Interviewer: The target is gibberellin regulated protein: MAVVELSIAGGEGSVPIAECPSACSVRCSATHHRGQCMDVCIDCCGKCLCVPSGTIGHKDECPCYRDMKTKEGLPKCP

The starting antibody Fv, numbered sequentially along each chain, is: VH: QVQLQQSDAELVKPGASVKISCKASGYDFDRVFMHWVKQKPEQGLEWIGYINSYNGSTKYNEKFKGKATLTADKSSSTAYMQLNSLTSEDSAVYFCKMSPEGYWGQGTTLTVSS VL: DIVMTQSQKFMSTSLGNRVSVTCKASQNVNKRVAWFQQKPGQSPKTLIYSASKRNSGVPDRFTGSGSGTDFTLTINNVQSEDLAEYFCQQHGSSPYTFGGGTKLEIK

Folding the sequences together gives this model.
Amino acid sequence: MAVVELSIAGGEGSVPIAECPSACSVRCSATHHRGQCMDVCIDCCGKCLCVPSGTIGHKDECPCYRDMKTKEGLPKCP
Amino acid sequence: QVQLQQSDAELVKPGASVKISCKASGYDFDRVFMHWVKQKPEQGLEWIGYINSYNGSTKYNEKFKGKATLTADKSSSTAYMQLNSLTSEDSAVYFCKMSPEGYWGQGTTLTVSS
Amino acid sequence: DIVMTQSQKFMSTSLGNRVSVTCKASQNVNKRVAWFQQKPGQSPKTLIYSASKRNSGVPDRFTGSGSGTDFTLTINNVQSEDLAEYFCQQHGSSPYTFGGGTKLEIK
Repeated sequence: MAVVELSIAGGEGSVPIAECPSACSVRCSATHHRGQCMDVCIDCCGKCLCVPSGTIGHKDECPCYRDMKTKEGLPKCP
Repeated sequence: QVQLQQSDAELVKPGASVKISCKASGYDFDRVFMHWVKQKPEQGLEWIGYINSYNGSTKYNEKFKGKATLTADKSSSTAYMQLNSLTSEDSAVYFCKMSPEGYWGQGTTLTVSS
Repeated sequence: DIVMTQSQKFMSTSLGNRVSVTCKASQNVNKRVAWFQQKPGQSPKTLIYSASKRNSGVPDRFTGSGSGTDFTLTINNVQSEDLAEYFCQQHGSSPYTFGGGTKLEIK
């Protein structure tokens, strides 16, 4: 059904890479900067195989995604 | 071309430990969740656990906690599974499997014999 | 643990026929089911992931269907090289359990 089910079921390691664009489309659906959000989300999803549910919050569902940092030490994943 | 190359077959005595390797090539290792699977000749497949090659985090089937230890080395793009305190019940073929692409290693046969 | 049941341990068919291998999960696993083919003496090969998505290089005569608890792998136009054992696996909830396998014989 909805892409949200992919980010909830199984947690980290459960999202096939081919499904990252769909999961990120949902995650990035509320931002003015969708292109930038999608690029970063897909990179994060490729490493964590998990995207938090909804458009904001819920990052405890995906600790890898939650804890990923930029080179500058700032939170990376939207 | 994605390949998972596992280390050679092992013949060991009970009580010993063994470390099986699985080298990934043709794929970004930071995107690899390496799963390990046990197969005995007359039994099905059992999921042992995975390691996230990016950050080193692991998840284990409760049945294999204490038996198996999963590690990874980014510099060599190699995942490892150590099996401890071996008994004849540990004799099996062990596979590494890459998620989510579904590529499998060729298998490593472990024989535990007195 | 989620139990994956393949009720048919053995199946026989003829070249060109259509065969369906079934797998039932003890709990809802949504679409988080994969199907593997294992030929004698070889490692498994992934056929289907996410219930219905064909893995790269897999012929389109292999199809997957189902959601929730009931899943089916269908092989159309069975070929001699399809002699193998077929396993389902759920990847929705740890531990990621496998079905017991279904051995397909080609008469």

Designer: All structures and binding changes here are computed predictions, not measurements.

Interviewer: Does VH Asn52→Phe improve complementarity with the target?

Designer: No, predicted binding worsens sharply. Asn52, in CDR-H2, grazes the target's Lys47 and Cys64. With Phe there is no reliable bound arrangement, perhaps because the ring is too bulky.

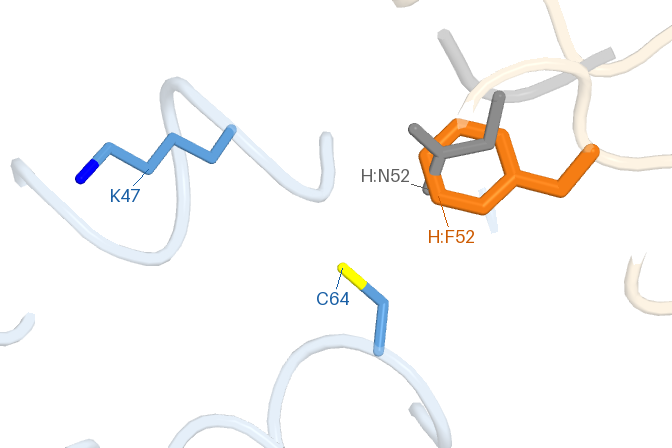
VH Asn52→Phe beside target Lys47 and Cys64, with the old side chain gray, the new one orange and target residues blue. The close-ups each come from a single predicted structure, whose polar contacts are dashed; a bond that most other predictions lack is treated as absent in the text.

Interviewer: If we make VH Asp30→Glu + VL Tyr96→Asn, do we lose affinity?

Designer: No, predicted affinity is about the same. In CDR-H1, Glu30 keeps the negative charge and faint contact with target Lys47, and just reaches Gly46. In CDR-L3, Asn96 gives up only a marginal contact with target Glu12. Neither mutation is kept.

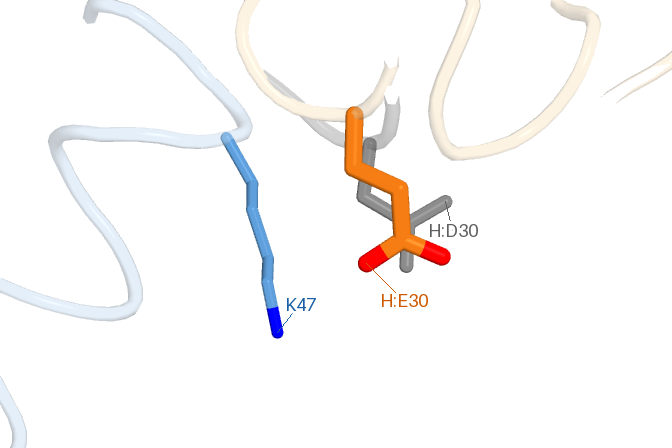
VH Asp30→Glu beside target Lys47.

Interviewer: Does VH Ser99→Asn reduce affinity for the target?

Designer: No, it raises predicted affinity and becomes the baseline. Both side chains at this CDR-H3 position only brush target Leu49, so the contacts don't explain the gain.

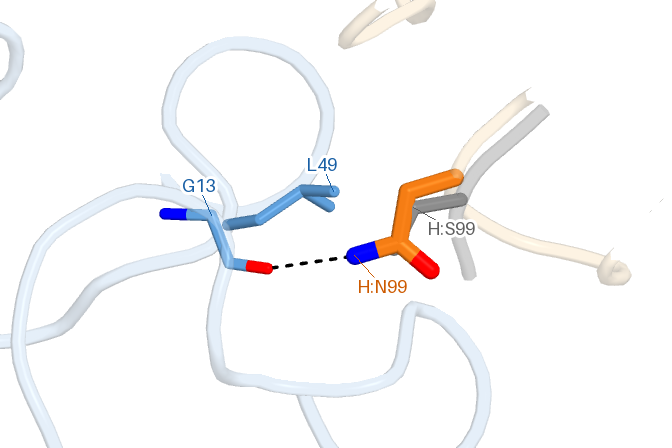
VH Ser99→Asn beside target Gly13 and Leu49.

Interviewer: Is VH Phe33→Asn + VL His91→Asn expected to enhance or reduce affinity?

Designer: It is expected to reduce it greatly. VH Phe33 rests against the target's Glu12, Gly13, Cys48 and Leu49, while VL His91 skims target Ser14. The variant cannot be placed with confidence. Losing the phenyl ring is a plausible cause, but the mutations aren't separated.

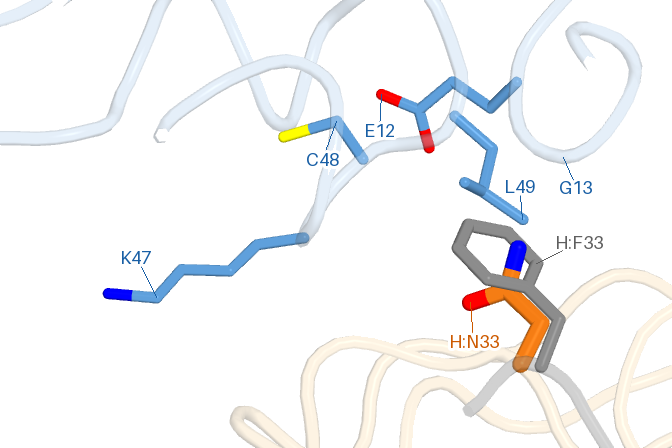
VH Phe33→Asn, overlaid on the earlier pose, with target Glu12, Gly13, Cys48 and Leu49.

Interviewer: Would VH Arg31→Lys + VH Asn99→Lys leave binding unaffected?

Designer: No, modelled binding drops steeply. Arg31 forms a salt bridge with target Asp43 and lies against Gly46, and Asn99 sits by target Leu49. No convincing complex emerges with the lysines. The first keeps the charge but changes its reach, and the second could put a charge beside a hydrophobic residue. Either might be responsible.

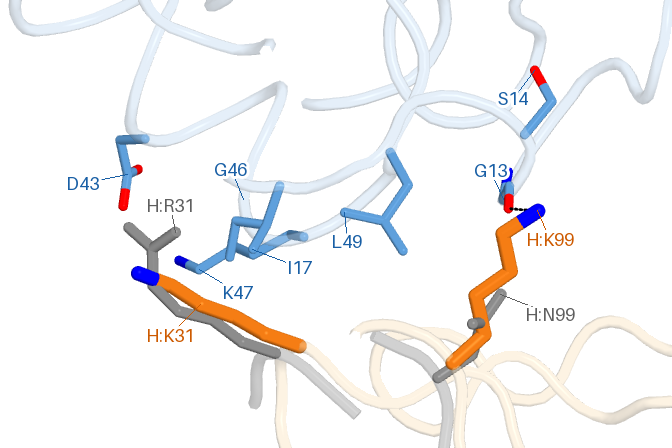
VH Arg31→Lys + VH Asn99→Lys, with target residues including Asp43, Gly46 and Leu49.

Interviewer: Does VH Arg31→Leu + VH Phe33→Thr improve the fit?

Designer: No, predicted binding is much worse, and the docking is uncertain. Leucine cannot form the salt bridge to target Asp43, and threonine covers far less surface than phenylalanine. Both rounds that remove this ring fare badly, though each includes another mutation.

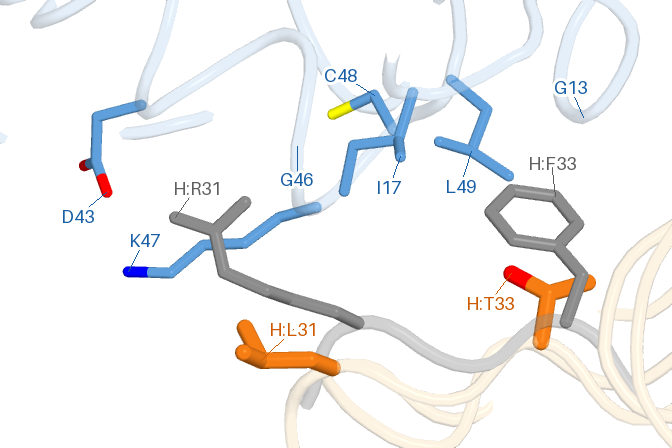
VH Arg31→Leu + VH Phe33→Thr, overlaid on the earlier pose, with target Gly13, Asp43, Gly46 and Leu49.

Interviewer: Do we lose affinity with VH Glu101→Tyr?

Designer: Yes, computed affinity falls a long way. Glu101, in CDR-H3, makes only slight contact with target Ile17, yet Tyr leaves no dependable binding mode. That contact alone doesn't account for so large a loss.

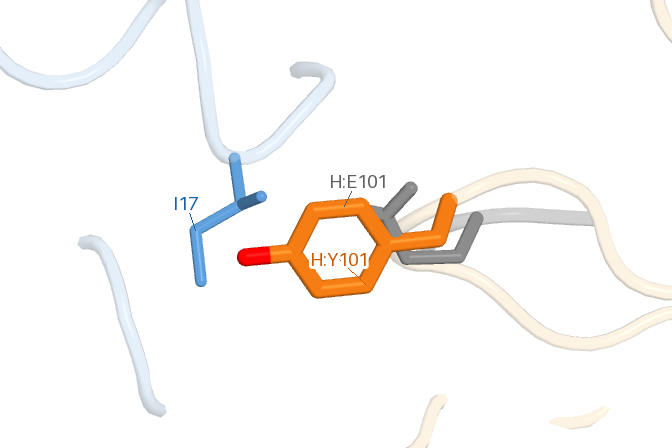
VH Glu101→Tyr beside target Ile17.

Interviewer: Does VH Arg31→Asn + VL Tyr96→His reduce affinity?

Designer: No, predicted affinity rises, and both join VH Asn99 in the baseline. VH Asn31 gives up the salt bridge to target Asp43, but nestles against Ile17 and Gly46 and hydrogen-bonds to the Gly46 backbone. A short amide may suit the accessible backbone of a glycine. VL His96 lightly touches target Gly13 instead of Glu12, while nearby VL His91 gains a hydrogen bond to the target's Ser14 backbone and packing against Pro16. Neither mutation can take the credit alone.

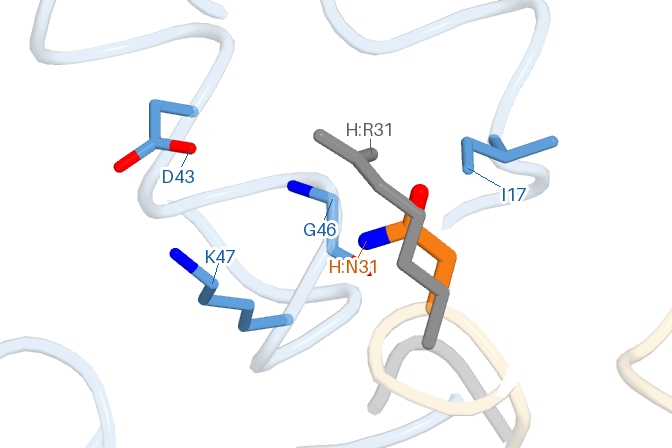
VH Arg31→Asn with target Ile17, Asp43, Gly46 and Lys47.

Interviewer: Should we expect VH Asp30→Gly to enhance or reduce affinity?

Designer: Expect a large reduction. Asp30 only skims target Gly46 and Lys47, and Gly30 still brushes Lys47, but neighbouring VH Asn31 loses its backbone hydrogen bond to Gly46. Glycine's flexibility may loosen the loop that positions it.

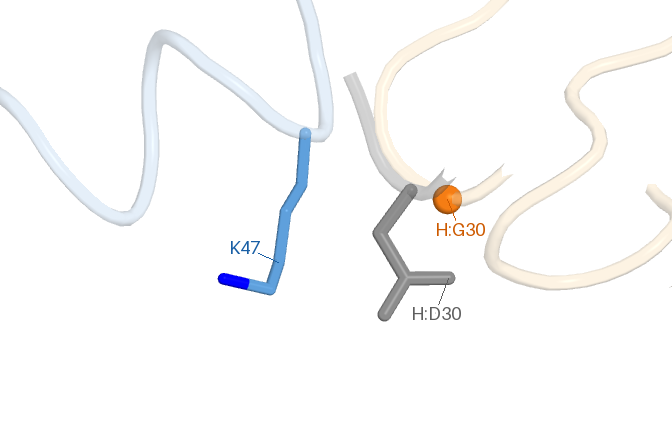
VH Asp30→Gly beside target Lys47.

Interviewer: Is it true that VH Asn52→Ser would leave binding unaffected?

Designer: No, predicted binding drops heavily. In the current baseline, Asn52 hydrogen-bonds to the backbone of target Lys47, and the Ser variant has no trustworthy placement. With Ser perhaps too short and Phe too large, this site seems to need asparagine's size and polarity.

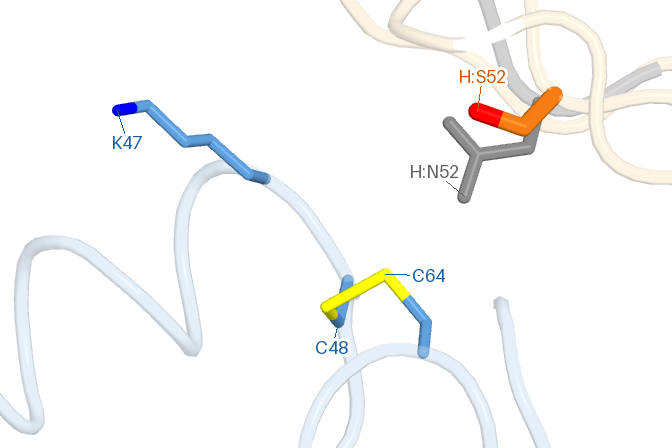
VH Asn52→Ser with target Lys47, Cys48 and Cys64.

Interviewer: Does VH Tyr27→Gly + VH Tyr54→Phe improve complementarity?

Designer: No, modelled binding worsens greatly. Phe54 keeps the packing against target Lys47 and Met68 and adds Cys64, while Gly27 loses a faint contact with target Ile17. VH Asn31 shifts onto target Lys47, losing its packing and hydrogen bond with Gly46, and VH Tyr50 loses its bond to the target's Glu12 backbone. A disturbed CDR-H1 is plausible, but the missing hydroxyl at VH 54 could also matter.

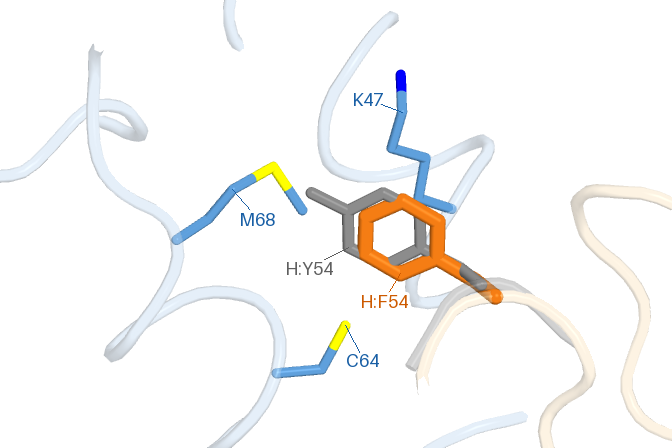
VH Tyr54→Phe with target Lys47, Cys64 and Met68.

Interviewer: If we make VH Glu101→Arg, do we lose affinity?

Designer: Yes, predicted affinity falls sharply. Glu101 now lies against target Pro16 and hydrogen-bonds to the Ile17 backbone, at the start of a helix. Exposed backbone NH groups there typically welcome a negatively charged acceptor. Arginine is a positively charged donor, which may be why no credible complex is found.

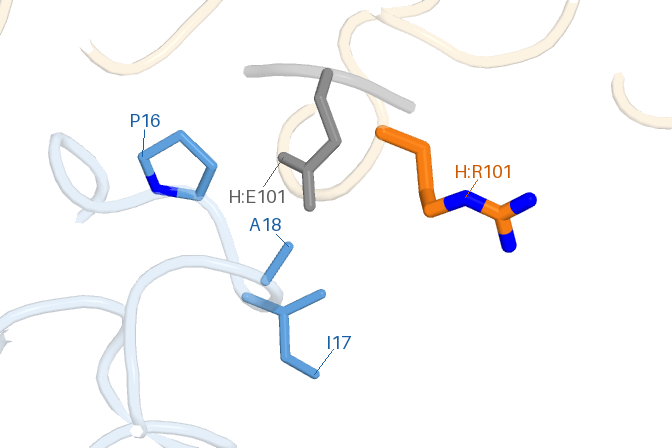
VH Glu101→Arg with target Pro16, Ile17 and Ala18.

Interviewer: Does VH Phe33→Trp reduce affinity?

Designer: Yes, the predicted reduction is large. Trp keeps the contacts with target Glu12, Gly13, Cys48 and Leu49 and adds a hydrogen bond to the Lys47 backbone. However, VH Tyr50 and VH Asn52 lose their bonds to the target backbone, and VL His91 loses its packing against target Pro16. The larger ring probably wins its own bond by disturbing the surrounding fit.

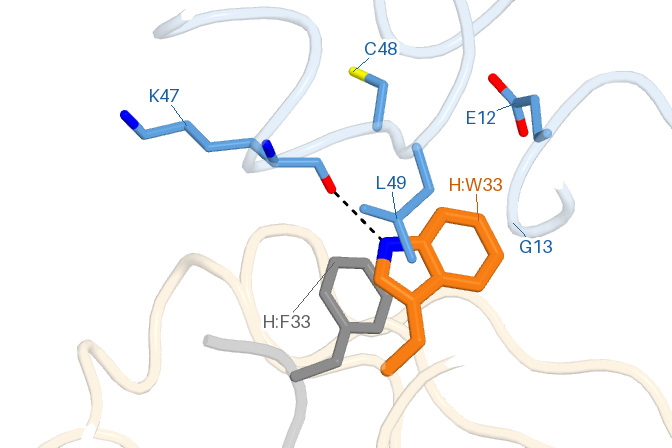
VH Phe33→Trp with target Glu12, Gly13, Lys47, Cys48 and Leu49.

Interviewer: Is VL Arg32→Phe expected to enhance or reduce affinity?

Designer: It is expected to do neither. This CDR-L1 position trades a salt bridge with target Glu19 for packing against Ile8, Ala9, Gly10 and Ser14. VL Lys31 takes over the salt bridge, while VL His91 loses its hold on target Ser14 and Pro16. Gains and losses appear to cancel, and the baseline keeps Arg.

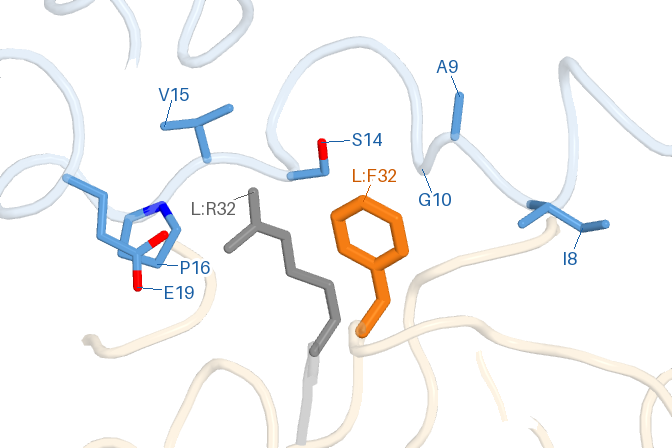
VL Arg32→Phe with target Ile8, Ala9, Gly10, Ser14 and Glu19.

Interviewer: Would binding be unaffected by VH Tyr54→Ser?

Designer: No, computed binding drops steeply, with no well-defined complex. The CDR-H2 tyrosine lies against target Lys47 and Met68, whose long side chains offer nonpolar surface to a ring. Serine is probably too small to cover it.

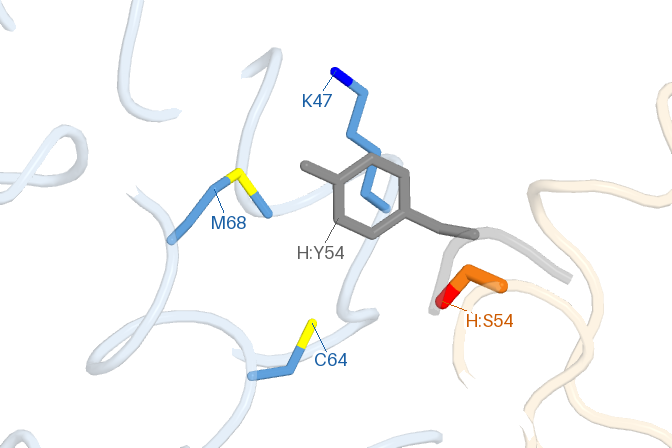
VH Tyr54→Ser with target Lys47, Cys64 and Met68.

Interviewer: Does VH Tyr27→His improve the fit at the interface?

Designer: No, predicted binding is far worse. The light touch on target Ile17 disappears, as do VH Asn31's packing against target Gly46, VH Asn52's bond to target Lys47 and VH Pro100's packing against target Ser14. As in the glycine round, the losses spread, suggesting that Tyr27 supports the shape of the binding loops.

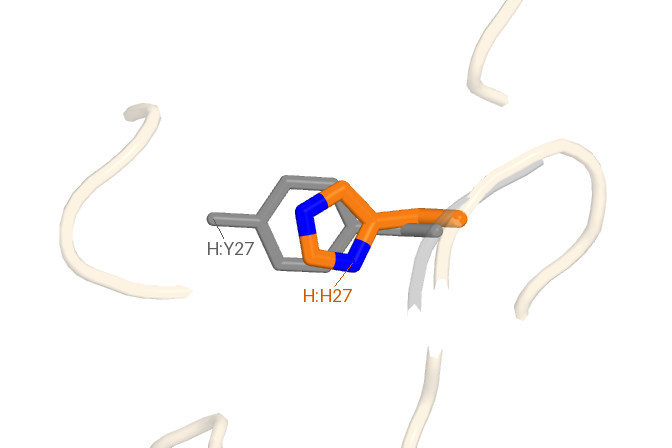
VH Tyr27→His, with the old binder overlaid on the new pose and no target residue close enough to draw.

Interviewer: If we make VH Glu101→Met, do we lose affinity?

Designer: Yes, predicted affinity falls greatly, and the antibody has no reliable position on the target. Methionine is similar in length to glutamate but is a poor acceptor for the target's Ile17 backbone. Together with Tyr and Arg, it suggests that the carboxylate itself matters.

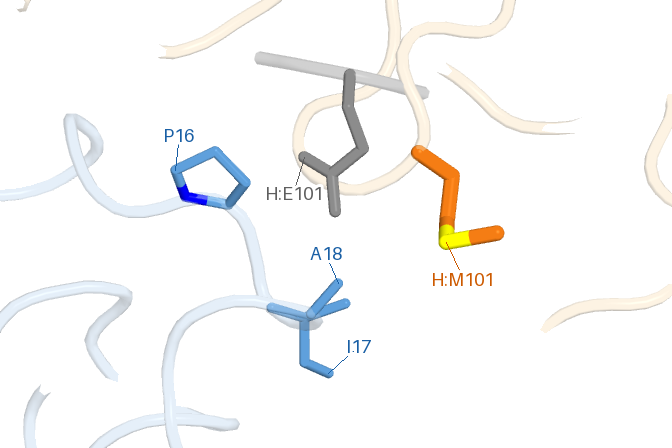
VH Glu101→Met with target Pro16, Ile17 and Ala18.

Interviewer: Which design is best overall?

Designer: The one carrying VH Arg31→Asn + VH Ser99→Asn + VL Tyr96→His. It is predicted to bind far better than the start, with moderate confidence in its interface. Its sequence is: VH: QVQLQQSDAELVKPGASVKISCKASGYDFDNVFMHWVKQKPEQGLEWIGYINSYNGSTKYNEKFKGKATLTADKSSSTAYMQLNSLTSEDSAVYFCKMNPEGYWGQGTTLTVSS VL: DIVMTQSQKFMSTSLGNRVSVTCKASQNVNKRVAWFQQKPGQSPKTLIYSASKRNSGVPDRFTGSGSGTDFTLTINNVQSEDLAEYFCQQHGSSPHTFGGGTKLEIK

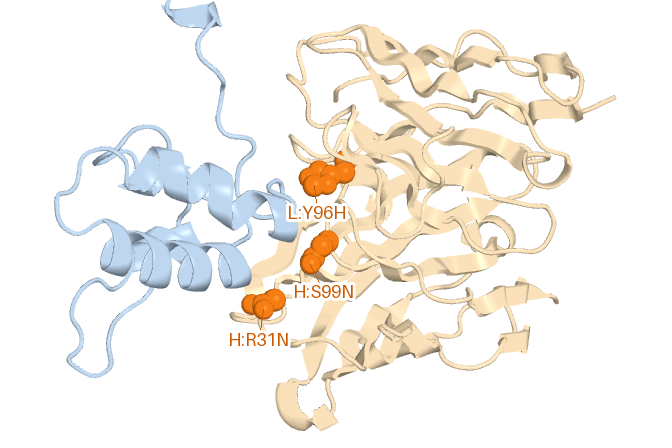
The whole final complex, with the target pale blue, the binder pale orange and the side chains that differ from the start as orange spheres.

Interviewer: What does this target want from a binder?

Designer: The predictions favor polar side chains that reach the target's backbone: VH Asn31 to Gly46, VH Tyr50 to Glu12, VH Asn52 to Lys47, VH Glu101 to Ile17 and VL His91 to Ser14. They also favor well-sized aromatic rings, with VH Phe33 against target Glu12, Gly13, Cys48 and Leu49, and VH Tyr54 over target Lys47 and Met68. Asn is preferred to Ser at VH 99, where it ends up against target Leu49, while VH Asn31 and VL His96 are supported only as a pair. Target Glu19 takes positive partners, VL Arg32 and VL Lys53, though the arginine appears replaceable.

The predictions argue against shrinking or enlarging VH Phe33, removing the ring at VH 54, and replacing VH Asn52 or VH Glu101. They also favor keeping VH Tyr27 and VH Asp30, which hardly meet the target but seem to position the residues that do.